The starting design was an antibody Fv set against the strands and loops of an SHSP domain-containing protein from unclassified Armatimonadota.

Target sequence: MPAVEHVPPQCCLKWVAMMFRSYDDMLEEFEREMRRVSDDMLLQMFRVSGGAGDVWAPRVDVYETVDSVVVKVCVAGLEAENIELTISSDNKTLILRGVRGDRDEDRDSRIRYHQLEVYYGPFERIVSLPPEISFDRDKLTAAYRDGFLKVVLPKSRQLGTKKIEIDE

Starting design: VH: QVQLVQSGAEVKKPGSSVKVSCKASGGKYSYATISWVRQAPGQGLEWMGRINSLFGTINYAQKFQGRVTITADKSTSTAYMELSSLRSEDTAVYYCARIVNKLRNGPLYQVMDVWGQGTAVTVSS VL: DIQMTQSPSSLSASVGDRVTITCRASQSIGKHLSWYQQKPGKAPKLLIYAASSLESGVPSRFSGSGSGTDFTLTITSLQPEDFATYYCQQLHLNIATFGQGTKVEIK

Modelled complex:
Amino acid sequence: MPAVEHVPPQCCLKWVAMMFRSYDDMLEEFEREMRRVSDDMLLQMFRVSGGAGDVWAPRVDVYETVDSVVVKVCVAGLEAENIELTISSDNKTLILRGVRGDRDEDRDSRIRYHQLEVYYGPFERIVSLPPEISFDRDKLTAAYRDGFLKVVLPKSRQLGTKKIEIDE
Amino acid sequence: QVQLVQSGAEVKKPGSSVKVSCKASGGKYSYATISWVRQAPGQGLEWMGRINSLFGTINYAQKFQGRVTITADKSTSTAYMELSSLRSEDTAVYYCARIVNKLRNGPLYQVMDVWGQGTAVTVSS
Amino acid sequence: DIQMTQSPSSLSASVGDRVTITCRASQSIGKHLSWYQQKPGKAPKLLIYAASSLESGVPSRFSGSGSGTDFTLTITSLQPEDFATYYCQQLHLNIATFGQGTKVEIK
């Protein structure tokens, strides 16, 4: 009998369609997956050992488009009213705070849990932003849809691209 | 359903301090972020600062940095604003208001949707 | 700091008039702008958020427009209960700034 599938405790699904062009590409994907697993274990340990009690941490992707840095947060069931976003004064850190409430109608009729892994209550996630990218913090936008909080930080200037001088 | 009830009017002498309270009632997390706004007689609204009592985060308006202290007590659902070194120009009505994100399918925008009744503070010799 | 400048500082109008109030930000604020109504002796009341979205319970004669630096509040048919002072407000990333206010007087 094959092994039972593992489902992550957070309700986020990541769809990755990869075209492996070489052995190096396959190795990079494996390393990325192992990092993701390691980070999840650290987040759970942080809640137990270091958090001020009852603060959990959602899973986050940080990616870059031509025009922006995007922070995508997996937070199904979020009470969007209480979302708080903070950018550090040096523009290197985004801090995500909010609350997931347990507001299901059957809460008072529950008699037993057989599995209890979904985190509720206040959460906090500290996100490192790419240090070499300048962005316009005043134009930051955020949206909550389909269980994802998406924070968009528009770039103010891309300094490493001086190819126009080469063409001249 | 969320209501904010402030402490009563105060008369203070120059050089003293005043501490205004703002007690919230309603849902468990419906009032986590409380902001303070003042209004001198015949003048406009002036933002002073805010606190998130759930996470302990605080921001002060630059004008009041060093003179204002904003605190909160989660167990009583009460926020406090203390203004020190009072001067006659600090005579004003002091409001508390909660900050929330408006829920929309898509973008989030912060607002002050629920306000307290205001606390009149008079600074006179 | 972002500065918010309202115009005019006051105006007089008759019942049924169309009233327009403008608000200018010292830098682009996207749509992070709200409008508040305040009657004498009362706390402010939220009218419009996200520059143009009407708060629940606010009459449809109120509307807002704008993005970036220039914003407008319009009352399309002024009623006696609309006598008040109106404030624009920028609020983003937990930092707020109010405009100076516009007093609307009914003749």

Residues are numbered sequentially along each chain, with H: and L: marking the antibody's heavy and light chains and no prefix marking the target. All structures and binding changes here were computed from modelled interfaces, and none was measured.

CDR-H3 reached from the target's loop at Ala80 and Glu81 to the strand running from Ala142 to Arg145. CDR-H2 met Glu84 and a patch around Arg97 and Pro122, while CDR-H1 lay beside Asn82 and Val99. The light chain touched Leu85, Asp138 and Leu140. Each step made one substitution in the baseline, meaning the best design so far.

The first step was H:Y29S in CDR-H1, where the tyrosine had rested on Val99 and hydrogen-bonded to Asn82 through its backbone. The substitution was predicted to strengthen binding and was carried into the baseline. Serine made no lasting target contact, but H:Tyr31 now lay against Val99. The smaller residue may have let the loop settle differently, though the contacts alone do not explain the gain.

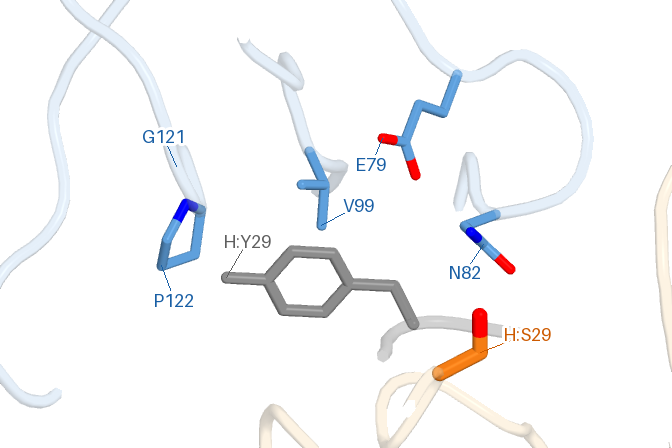
H:Y29S near Asn82 and Val99, with the old side chain gray, the new one orange and target residues blue. Each close-up shows one of several predicted models, with close polar atoms joined by dashes; the discussion ignores those that don't recur across predictions.

L:N94D changed a CDR-L3 asparagine that hydrogen-bonded to the backbone of Leu85. Predicted affinity fell. The bond disappeared, and the new carboxylate sat close to Glu84. Aspartate has nearly the shape of asparagine, but its side chain cannot donate a hydrogen bond, and repulsion between like charges probably added to the cost.

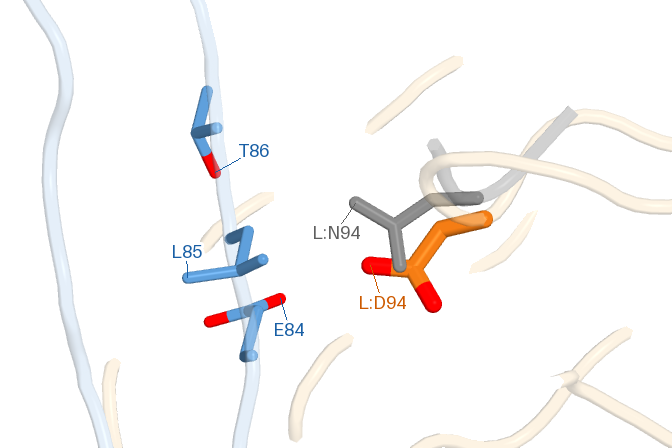
L:N94D with Glu84, Leu85 and Thr86.

H:R50D reversed the charge of the CDR-H2 arginine that formed a salt bridge with Glu84. This design was predicted to bind far more weakly. Aspartate found no steady partner, and contacts shifted in both CDR-H2 and CDR-H3. Most likely the buried acid of Glu84 had been left without its countercharge.

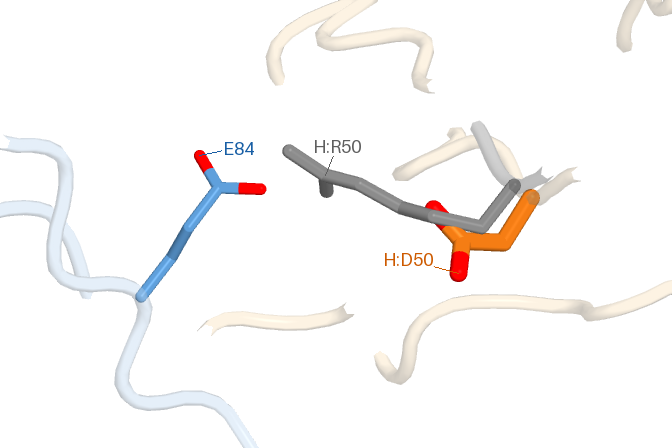
H:R50D and the target's Glu84.

H:Y31A removed the ring that lay against Asn82 and Val99. The variant scored about level with the baseline, which was kept. Alanine made no lasting contact, so the ring's packing seemed dispensable. This also cast doubt on the Val99 contact as the reason H:Y29S had helped.

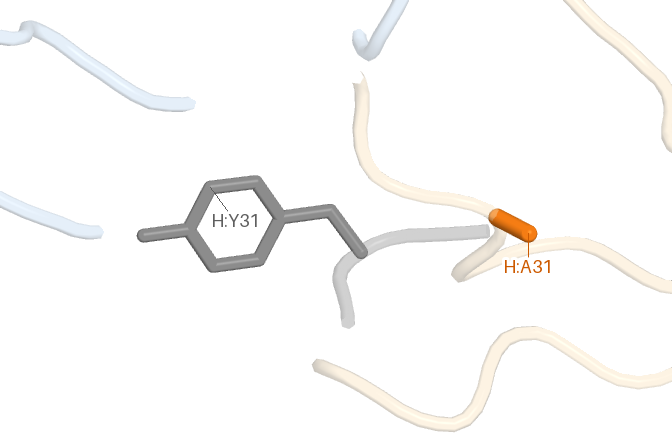
H:Y31A, with the old binder laid onto the new pose and no target residue near enough to draw.

In CDR-H3, H:L108R replaced a leucine that packed against Ala142 and Tyr144 and paired backbone to backbone with Ala142. Predicted affinity dropped sharply. Arginine kept the backbone bond and touched Leu85 and Ala142, while H:Leu103 picked up contacts with Ile83, Ala143 and Tyr144. These evidently did not compensate, probably because a charged group is costly to bury among nonpolar side chains with no acid to meet it.

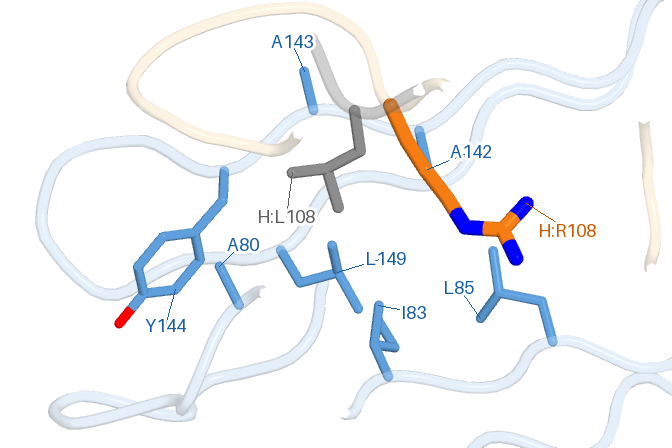
H:L108R among Ile83, Leu85, Ala142, Tyr144 and Leu149.

H:R50Q put a neutral amide in place of the arginine paired with Glu84. It scored far below the baseline. Glutamine, like aspartate, made no steady target contact. Since neutral and acidic replacements both fared so poorly, the lost salt bridge was a better explanation than added repulsion.

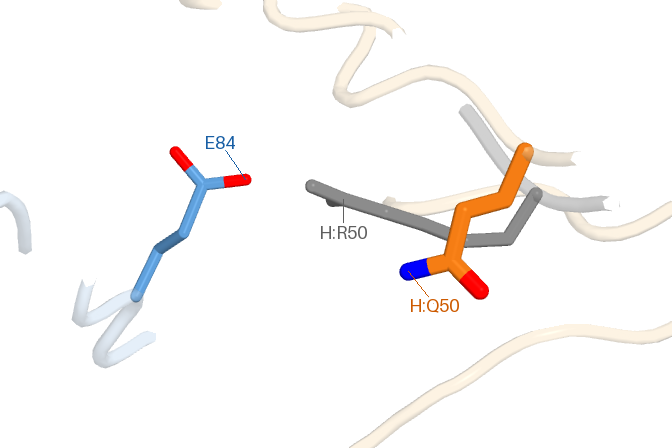
H:R50Q and the target's Glu84.

Next came L:H92Y, at a histidine that touched Asp138 and Leu140 and hydrogen-bonded to both their backbones. The substitution was predicted to weaken binding. Tyrosine retained the bond to Leu140 and still leaned on Asp138, but the bond to Asp138 went, as did the packing of this position and L:Leu93 on Leu140. The larger ring probably fitted this loop less closely.

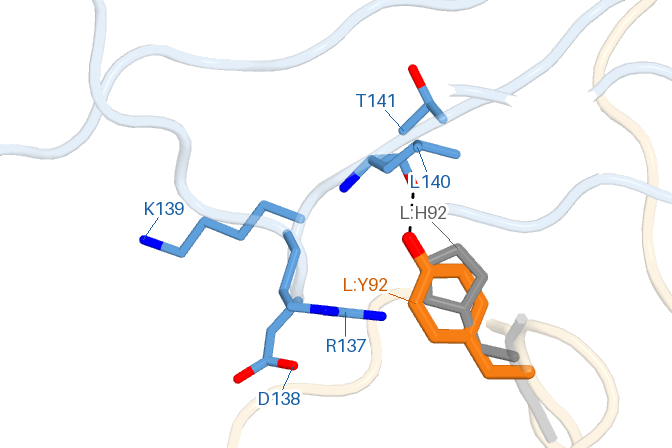
L:H92Y beside the stretch from Arg137 to Thr141.

L:Q27N shortened a CDR-L1 glutamine that hydrogen-bonded to Asp138. Predicted binding hardly changed, and the baseline stood. Asparagine no longer held that contact. An exposed hydrogen bond often adds little because water can replace it, which may have been the case here.

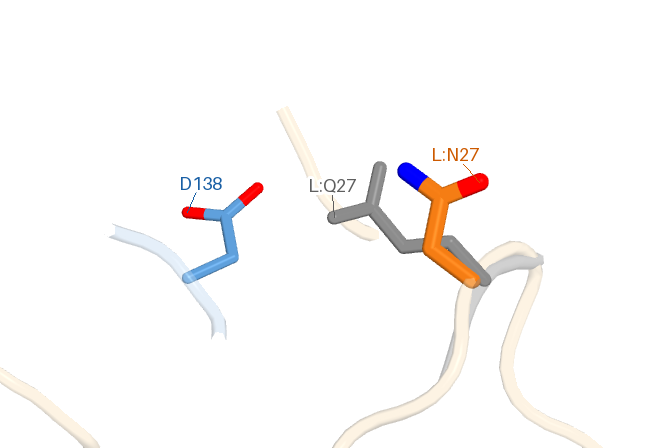
L:Q27N and the target's Asp138.

L:L93I exchanged the leucine lying against Leu85 and Leu140 for its isomer. The design scored about the same as the baseline and was not adopted. Isoleucine kept Leu140 but lost Leu85, suggesting that this nonpolar site tolerated some change of shape.

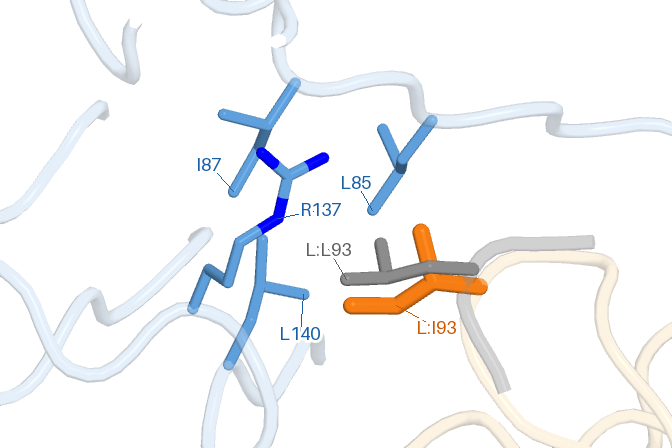
L:L93I with Leu85, Ile87, Arg137 and Leu140.

H:N105K altered a CDR-H3 residue whose backbone hydrogen-bonded to Arg145. Predicted affinity stayed roughly where it was, as did the baseline. Lysine had no persistent contact with the target. Its flexible side chain may simply have turned toward solvent, away from the positive charge of Arg145.

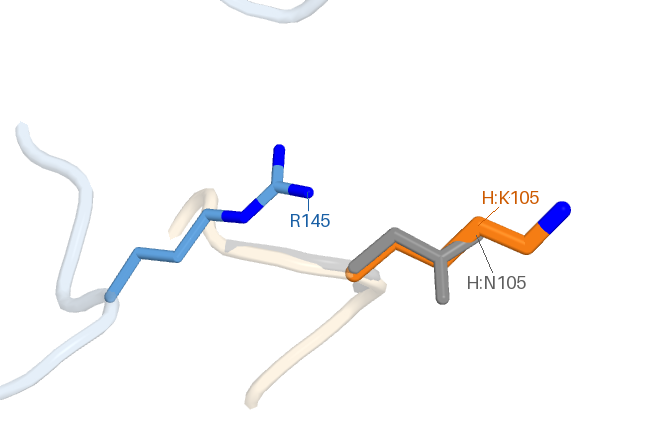
H:N105K and the target's Arg145.

L:N94I placed a branched hydrocarbon where asparagine had bonded to the Leu85 backbone. It was predicted to bind more weakly. Isoleucine only grazed Leu85 and Thr86, and the salt bridge from H:Arg50 to Glu84 was also lost. Both replacements at this position had given up the bond to Leu85, which pointed to the value of the amide itself.

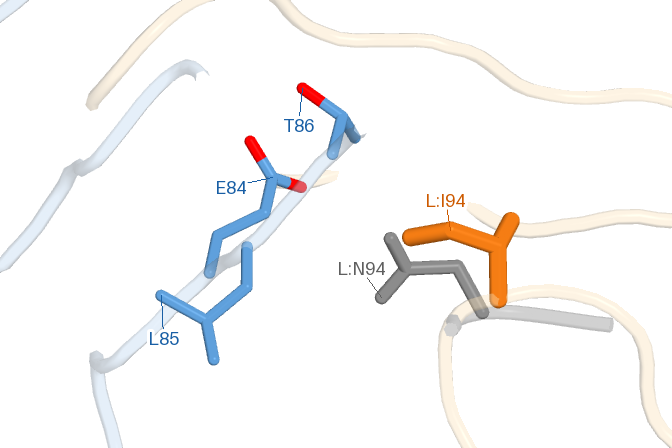
L:N94I with Glu84, Leu85 and Thr86.

H:N105D tried an acid at the position whose backbone bonded to Arg145. It had little effect on predicted binding and was not carried forward. Aspartate merely brushed Arg145 and formed no salt bridge. With neither charge making a difference, this side chain appeared to contribute little.

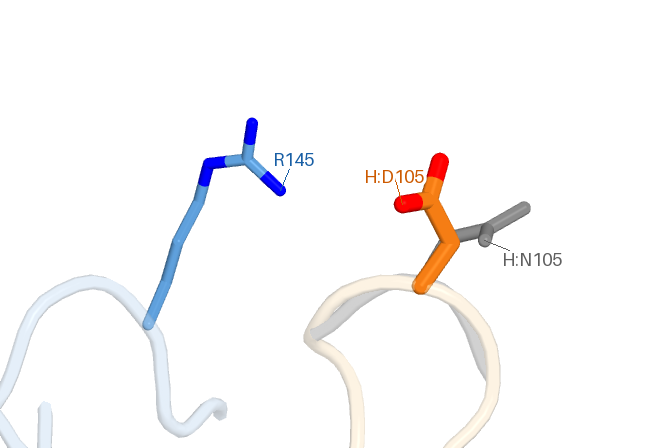
H:N105D and the target's Arg145.

H:F55S removed the CDR-H2 ring that covered Arg97, Gly98, Pro122 and Phe123. The substitution was predicted to weaken binding greatly. Serine touched and hydrogen-bonded to Arg97 but left the rest of the patch, and H:Thr57 lost its bond to Glu84. A small polar group apparently could not replace such a broad nonpolar contact.

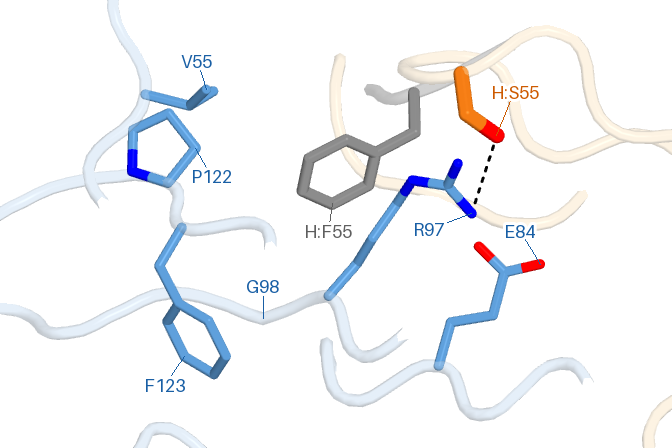
H:F55S with Arg97, Gly98, Pro122 and Phe123.

H:F55Y added a hydroxyl to the same ring over Arg97, Gly98, Pro122 and Phe123. It scored below the baseline, though by less than serine had. Tyrosine stayed on Arg97 and hydrogen-bonded to the backbones of Gly98 and Phe123, but the packing on those residues and Pro122 was lost. Accommodating the hydroxyl probably displaced the ring, so the new hydrogen bonds came at the expense of fit.

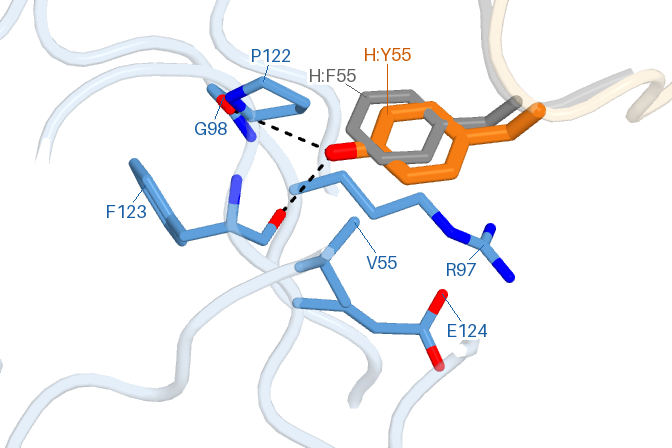
H:F55Y with Arg97, Gly98, Pro122 and Phe123.

H:P107Y replaced a CDR-H3 proline that made only glancing contact with Ala142 and Ala143. Predicted affinity rose, and this design became the baseline. Tyrosine lay against Thr141 and Ala143, while H:Leu108 traded Tyr144 for Ile83 and H:Asn101 lost a bond to the Glu81 backbone. The ring probably helped by covering a face of the strand that proline had left mostly bare.

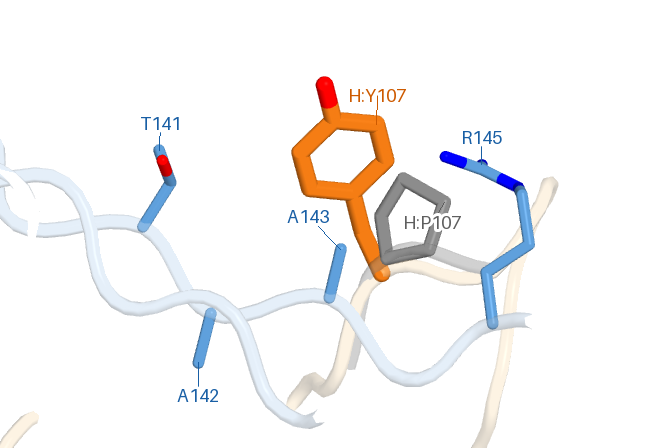
H:P107Y with Thr141, Ala142, Ala143 and Arg145.

The best design overall combined H:Y29S and H:P107Y. It was predicted to bind much more tightly than the start, and its interface was modelled with confidence.

Final design: VH: QVQLVQSGAEVKKPGSSVKVSCKASGGKSSYATISWVRQAPGQGLEWMGRINSLFGTINYAQKFQGRVTITADKSTSTAYMELSSLRSEDTAVYYCARIVNKLRNGYLYQVMDVWGQGTAVTVSS VL: DIQMTQSPSSLSASVGDRVTITCRASQSIGKHLSWYQQKPGKAPKLLIYAASSLESGVPSRFSGSGSGTDFTLTITSLQPEDFATYYCQQLHLNIATFGQGTKVEIK

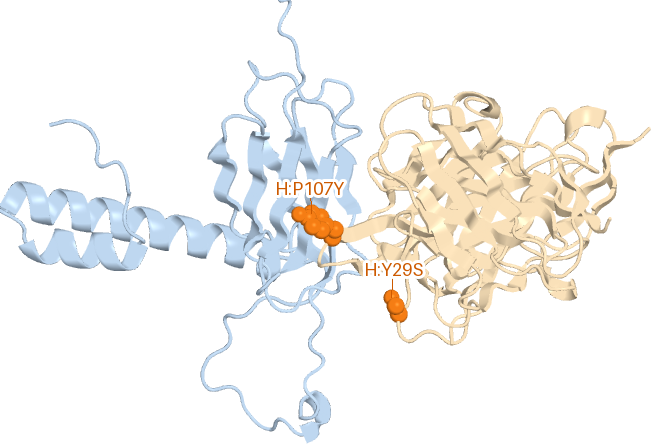
The final complex, with the target pale blue, the binder pale orange and side chains that differ from the start as orange spheres.

Against this target, the predictions favored an interface carried by arginine at H:50 to pair with Glu84, phenylalanine at H:55 to cover the patch around Pro122, and nonpolar leucine at H:108 beside Ala142. They also favored asparagine at L:94 and histidine at L:92 to meet the target's backbone, tyrosine at H:107 over Thr141 and Ala143, and serine over tyrosine at H:29. H:Asn52 and H:Thr57 bonded to Glu84, and H:Asn101 and H:Gly106 to the target's backbone, but their importance went untested. H:31, H:105, L:27 and L:93 tolerated the substitutions tried. The predictions argued against removing the positive charge that meets Glu84, placing an acid near it, burying a charge at H:108, or trading the close fit of H:Phe55 for polar contacts.